The target was the transposase IS30-like HTH domain-containing protein from Methanocorpusculum labreanum.

Target sequence: MRHWYDFPELLDRRKLKGLVDAGLSVRELSVREGCSRQCVVTALNRHGLTAKGQRGVMPRFLGRRKG

Starting minibinder sequence: SDEEVAEIVTMVSTLSDAAPDLINHGRKEALRTIKKLLKEARSLAREEFAAAGGSKRRKRILRRAMRRANRSIRLIDRALQ

Here is the predicted structure of the unmutated complex.
Amino acid sequence: MRHWYDFPELLDRRKLKGLVDAGLSVRELSVREGCSRQCVVTALNRHGLTAKGQRGVMPRFLGRRKG
Amino acid sequence: SDEEVAEIVTMVSTLSDAAPDLINHGRKEALRTIKKLLKEARSLAREEFAAAGGSKRRKRILRRAMRRANRSIRLIDRALQ
């Protein structure tokens, strides 16, 4: 099983931030890195970054309100 | 700035948190990458520490980040020997 830290560009916050600032979406980052969208979202969350389309990859419970 | 301090802390904590799993799984290439990035974060922390002026809070946070980075680098070095 591959984890987000198995992808060097996901480990490098400054590179990842540069791609996010250039406007790449979670999907585009996933294609670029050859990893799942969940891996990308995990990396983004760990680094405190947010990319386009990130909310759509959140846990499957997003349609249910939690207080 | 507070934004730069937060970025440095995030770089260090994220990489340090990842290292144990990589060691357990024998991921030597990833560990070399993490070590390089921790050294870069440590260098940024030293620069920001020098620029912190009279902010004892920022200096304390940065000093803690540098100590954690040093510990993680040492752990990685032992795993890579």

All structures and effects described here were computed predictions, and none was confirmed by experiment.

## Step 1: A30F

A30F, in helix 2 of the starting design, was predicted to impair binding. The alanine had only grazed target Y5 and L11, and the variant could not be placed reliably on the target. A phenyl ring may have been too large for the space available.

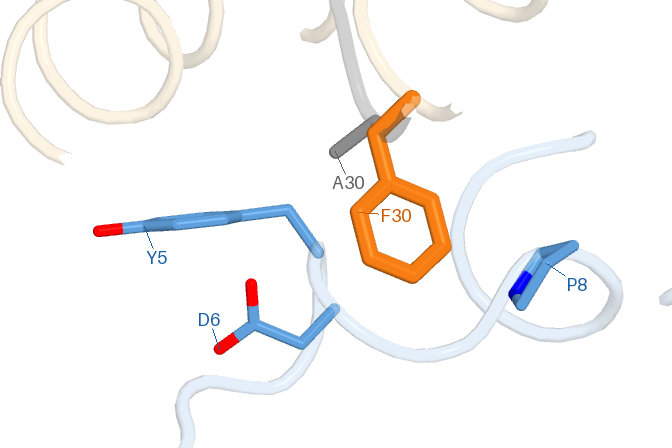
A30F is shown near target Y5, D6 and P8, with the old side chain in gray, the new one in orange and target residues in blue. In every panel, a dashed line is a polar contact in that particular model; the text follows the consensus of the predictions, so the two can differ.

## Step 2: L22M/L37V

Predicted binding was weaker with L22M/L37V. In the baseline, still the starting design, L22 in helix 1 rested against target Y5, and L37 in helix 2 against target L11 and D12. The shorter valine may have fallen short of its partners, but the variant's placement was uncertain and the two effects could not be separated.

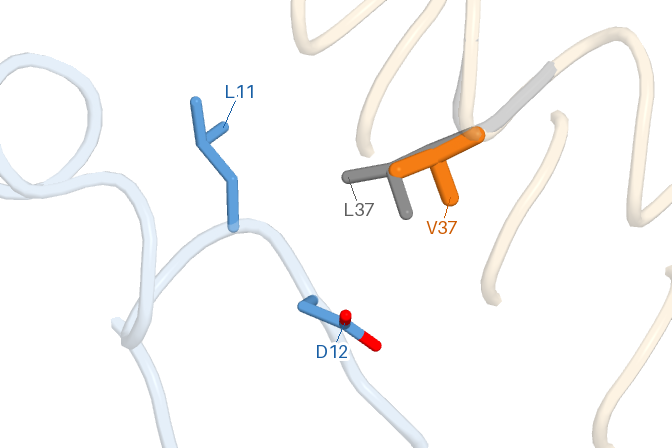
L37V is shown with target L11 and D12, with the variant superposed on the baseline pose.

## Step 3: L15F

L15F, in helix 1, gave a large predicted loss. The leucine had made a nonpolar contact with target L11, and no dependable complex emerged with phenylalanine. Since both side chains are hydrophobic, the likely difficulty was the size and flat shape of the ring.

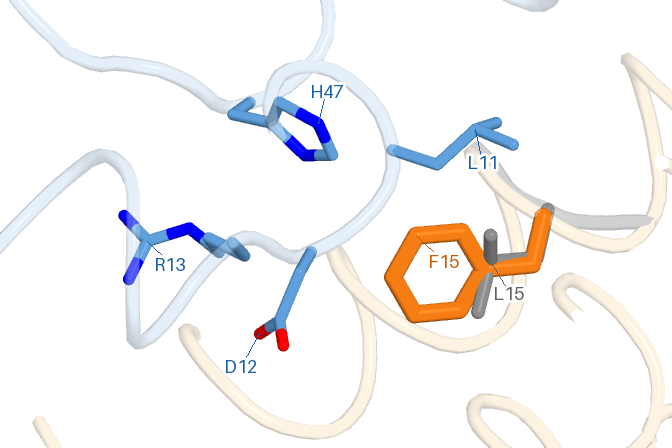
L15F is overlaid on the baseline pose beside target L11, D12, R13 and H47.

## Step 4: R27V/L37I

The R27V/L37I variant was predicted to bind much more weakly. Valine removed the charge with which R27, in a binder loop, had paired with target D6. Isoleucine kept position 37 hydrophobic but moved its branch toward the backbone, possibly spoiling the fit against target L11 and D12. The new contacts were unresolved, and this step alone could not apportion the loss.

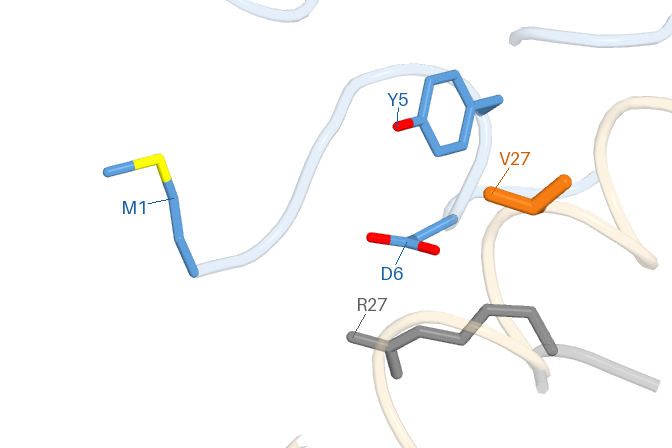
R27V is shown on the baseline pose with target M1, Y5 and D6.

## Step 5: D21E/R27L

D21E/R27L was expected to reduce affinity. D21, in helix 1, had been only marginally in contact with target Y5, and glutamate lengthened it while keeping its charge. Leucine at binder position 27 could not maintain the salt bridge to target D6, but without a reliable model of the complex the cause remained open.

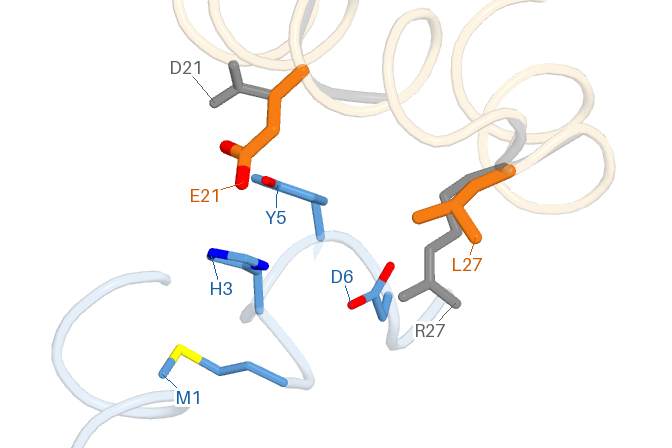
R27L and D21E are superposed on the baseline pose near target M1, H3, Y5 and D6.

## Step 6: L44I

L44I, in helix 2, left predicted binding essentially unchanged and was not retained. Isoleucine lay against target R14 as leucine had, although binder E7 no longer packed against target R13. Either isomer apparently offered a suitable nonpolar surface for the long arginine side chain.

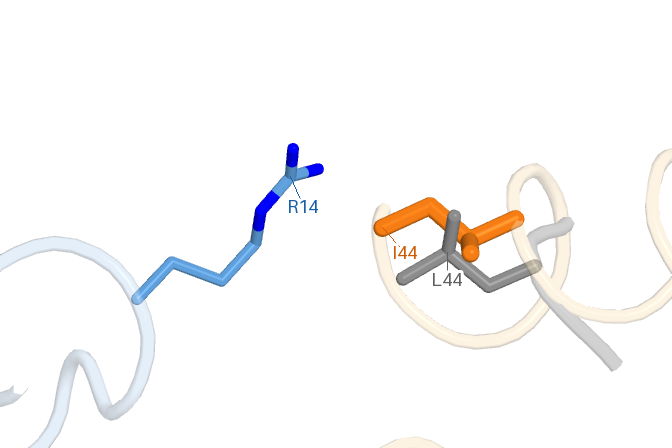
L44I is shown beside target R14.

## Step 7: T10D/L44H

A predicted loss followed T10D/L44H. T10, in helix 1, had contacted target H47, and binder L44 had contacted target R14, but the variant had no well-defined binding mode. Both substitutions put more polar groups at packing positions, and either could have been responsible.

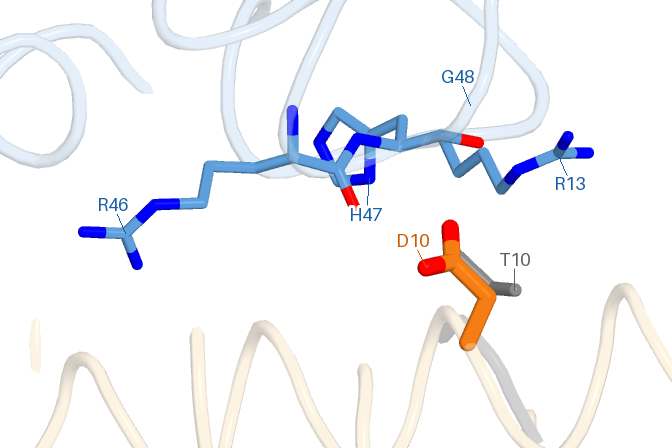
T10D is overlaid on the baseline pose with target R13, R46, H47 and G48.

## Step 8: E7Y

With E7Y in helix 1, the binder was predicted to bind more weakly. The glutamate had both lain against target R13 and formed a salt bridge with it. The tyrosine's contacts were uncertain, but a neutral ring cannot supply that charge pairing, which may explain the loss.

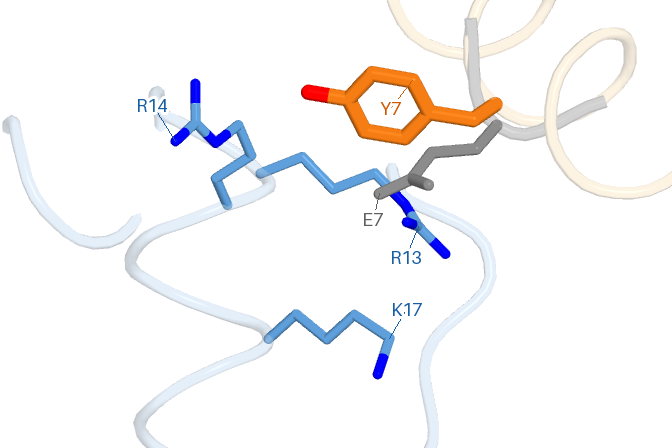
E7Y is shown with target R13, R14 and K17.

## Step 9: E7W

E7W was predicted to impair binding severely. The charge facing target R13 was again removed, and the binder could not be positioned with confidence. That tryptophan fared worse than tyrosine suggested that bulk added to the cost of losing the salt bridge.

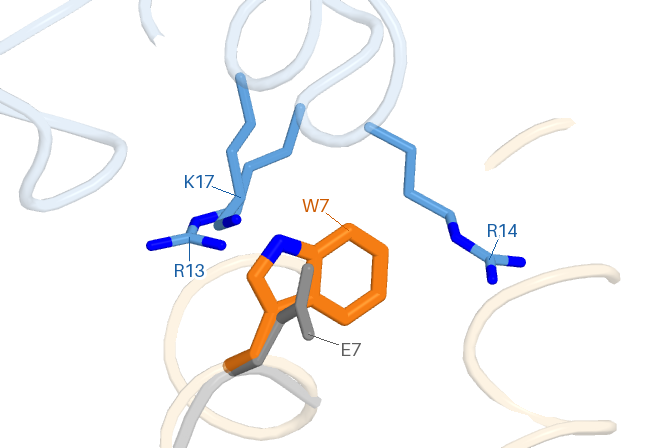
E7W is superposed on the baseline pose near target R13, R14 and K17.

## Step 10: R27Y/L37K

Predicted binding was far weaker for R27Y/L37K. Tyrosine gave up the loop's ion pair with target D6, while lysine introduced a charge where leucine had met target L11 and D12. No credible complex was obtained, so there was no evidence that lysine paired with the acidic D12, and neither substitution could be singled out.

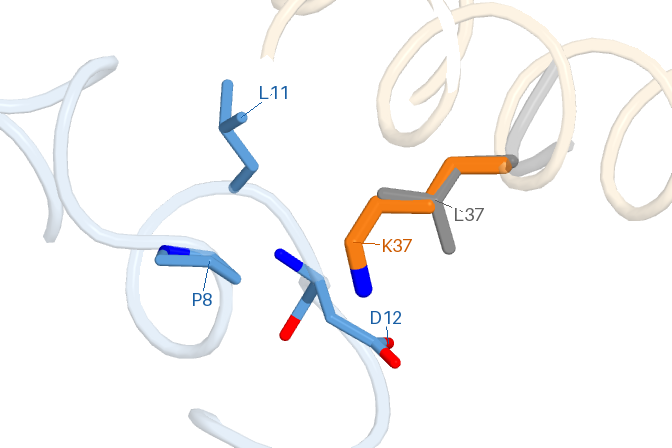
L37K is shown on the baseline pose with target P8, L11 and D12.

## Step 11: L22K

L22K was expected to reduce affinity, and the starting design remained the baseline. The leucine had rested on target Y5, whereas the lysine's position could not be established. A long, charged side chain probably suited this site beside the aromatic ring less well than a nonpolar one.

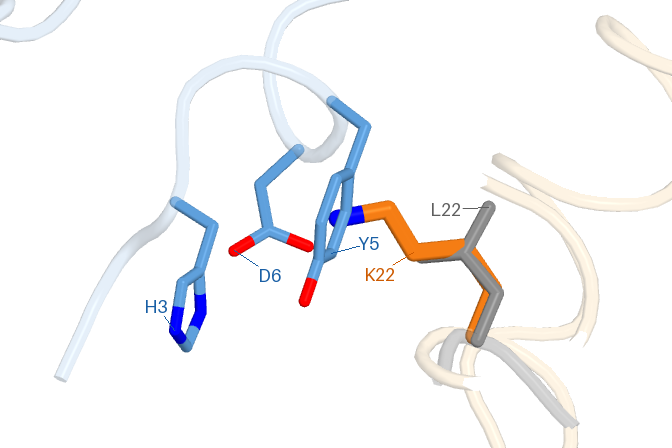
L22K is overlaid on the baseline pose beside target H3, Y5 and D6.

## Step 12: T14V/D21E

T14V/D21E, both in helix 1, produced a large predicted gain and became the baseline. T14 had contacted target W4, R46 and H47 and hydrogen-bonded to the R46 backbone. Valine, similar in shape but lacking the hydroxyl, kept only the packing against R46 and H47. E21, like the aspartate, merely brushed target Y5. Elsewhere, binder R27 gained contact with target Y5, and binder E7 lost its packing against target R13.

A nonpolar residue at position 14 may have been cheaper to bury, and glutamate generally favors a helix more than aspartate does. Neither substitution was tested alone, so the gain belonged to the pair.

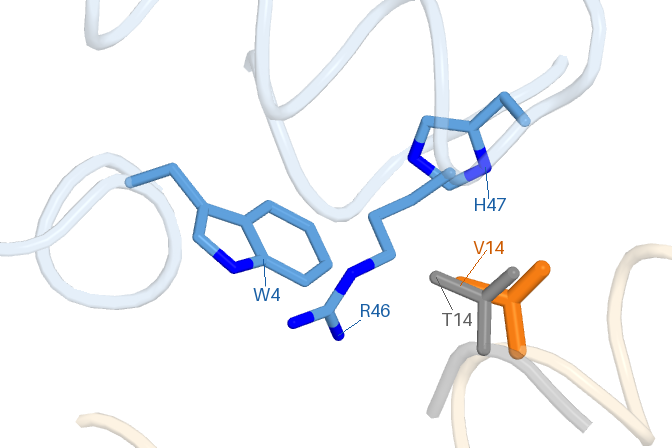
T14V is shown with target W4, R46 and H47.

## Step 13: T10D/L22M

Against the new baseline, T10D/L22M caused a large predicted loss. Binder T10 now lay against target R13, and aspartate kept that contact, just as methionine kept the contact with target Y5. However, binder V14 lost its packing against target R46, suggesting a shift in how helix 1 was seated. Each substitution had appeared in an earlier unfavorable pair, but neither was isolated.

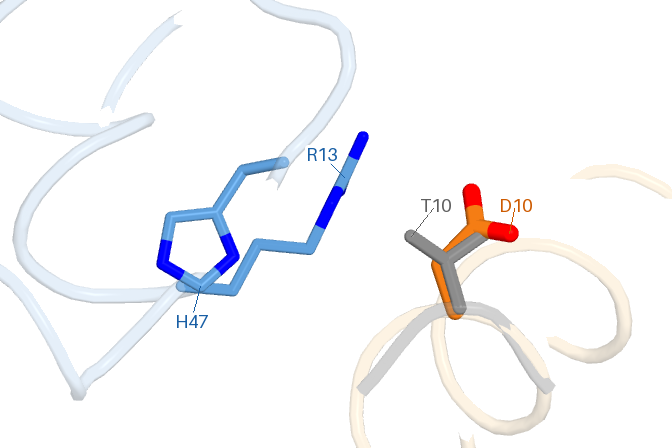
T10D is shown near target R13 and H47.

## Step 14: E29P

E29P was predicted to improve binding and was carried forward. Neither residue at this position, early in helix 2, made a persistent contact with the target, so contacts did not explain the gain. Proline is often accepted in the first turn of a helix and may have stiffened the junction with the loop.

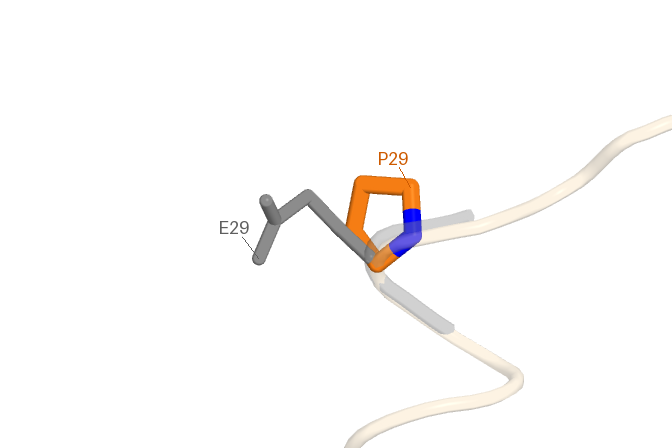
E29P is shown with no target residue close enough to be drawn.

## Step 15: L22A

The L22A variant was predicted to bind more tightly and became the baseline. Alanine still touched target Y5, and new contacts appeared along helix 1: binder E7 formed a salt bridge with target R13, binder A18 met target W4, and binder E21 settled against target Y5. The small side chain plausibly let the helix sit closer, consistent with the losses seen with lysine and with the pairs containing methionine.

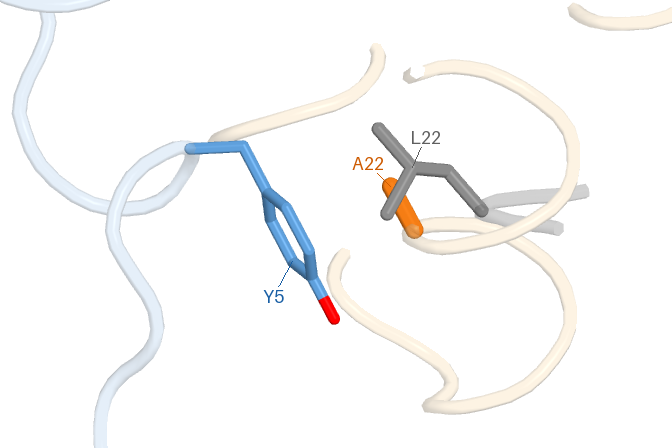
L22A is shown beside target Y5.

## Step 16: E48Q

E48Q, in helix 2, had no appreciable effect on predicted binding and was not kept. Neither glutamate nor its neutral amide engaged the target consistently. Binder E7 lost its salt bridge to target R13 and its contact with target K17, which suggested that these were dispensable in this background.

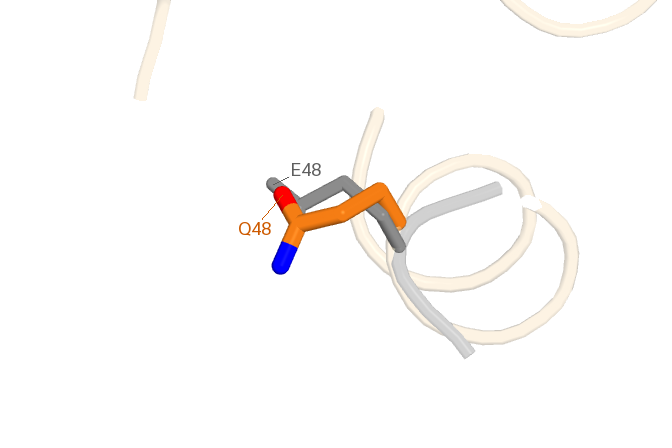
E48Q is shown without target residues, none being near enough to draw.

## Step 17: E21I

Predicted affinity stayed about the same with E21I, and the baseline kept its glutamate. Isoleucine preserved the packing against target Y5 but gave up a salt bridge that E21 by then made with target R46. Binder H25 also lost contact with target H3. Either these interactions contributed little or the added nonpolar surface offset their loss.

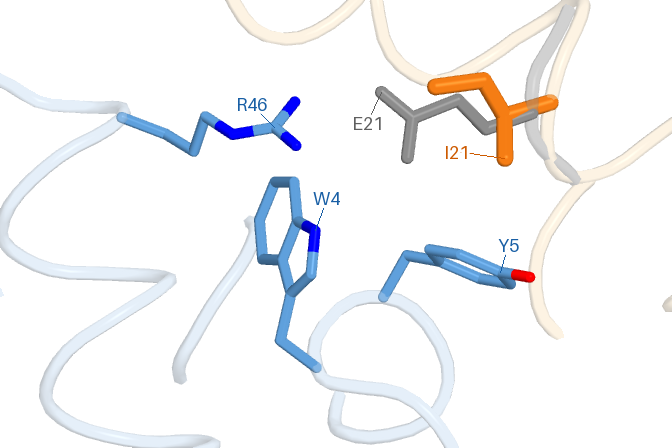
E21I is shown with target W4, Y5 and R46.

## Step 18: R27V

R27V alone was roughly neutral for predicted binding and was not adopted. The arginine had hydrogen-bonded to the backbone of target M1, lain against Y5 and D6, and formed a salt bridge with D6. Valine kept only the Y5 contact, and the hydrogen bond from binder H25 to Y5 also disappeared. These polar interactions therefore seemed unnecessary here. This pointed toward L37I as the source of the loss in step 4, although the baselines differed.

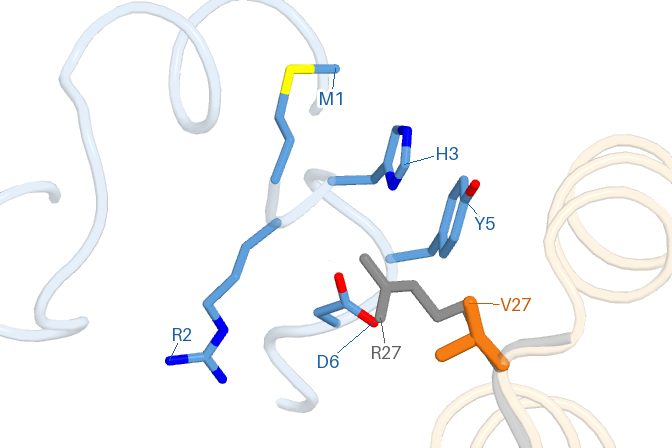
R27V is shown near target M1, R2, H3, Y5 and D6.

## Final design and target preferences

The best design overall carried T14V/D21E/L22A/E29P. It had a confidently modelled interface and was predicted to bind far more tightly than the starting design.

Final sequence: SDEEVAEIVTMVSVLSDAAPEAINHGRKPALRTIKKLLKEARSLAREEFAAAGGSKRRKRILRRAMRRANRSIRLIDRALQ

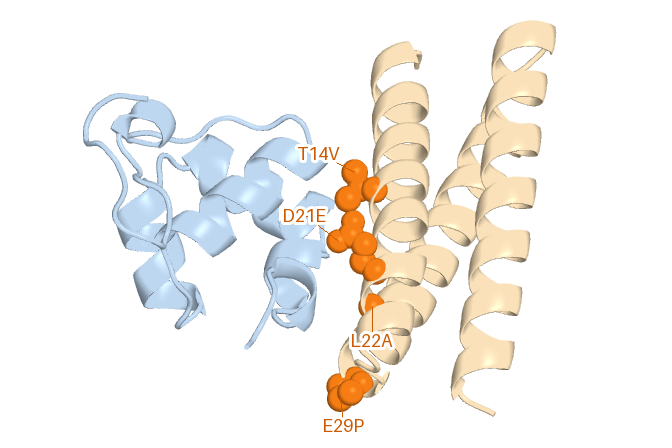
The whole final complex is shown with the target in pale blue, the binder in pale orange and the side chains that differ from the start as orange spheres.

The predictions favored an interface built on small and medium aliphatic side chains. On helix 1, binder V14 met target R46 and H47, A18 met W4, A22 met Y5, L15 met L11, and M11 met R13 and R14. On helix 2, binder A30 met target Y5, while T33, I34 and L37 gathered around target L11. Alanine was the preferred residue among those tried at position 22, valine at 14 was favored together with glutamate at 21, and proline at 29 helped without a steady target contact.

Charge pairing appeared less important once this packing was in place. Binder positions 21 and 27 each accepted a branched nonpolar residue that kept contact with target Y5. In the starting background, position 44 accepted leucine or isoleucine against target R14, and glutamate at 7 was preferred over aromatics opposite target R13.

The predictions disfavored aromatic rings at binder positions 7, 15 and 30, and lysine at 22. On the weaker evidence of paired substitutions, they also argued against aspartate at 10, methionine at 22, histidine at 44 and replacing the leucine at 37.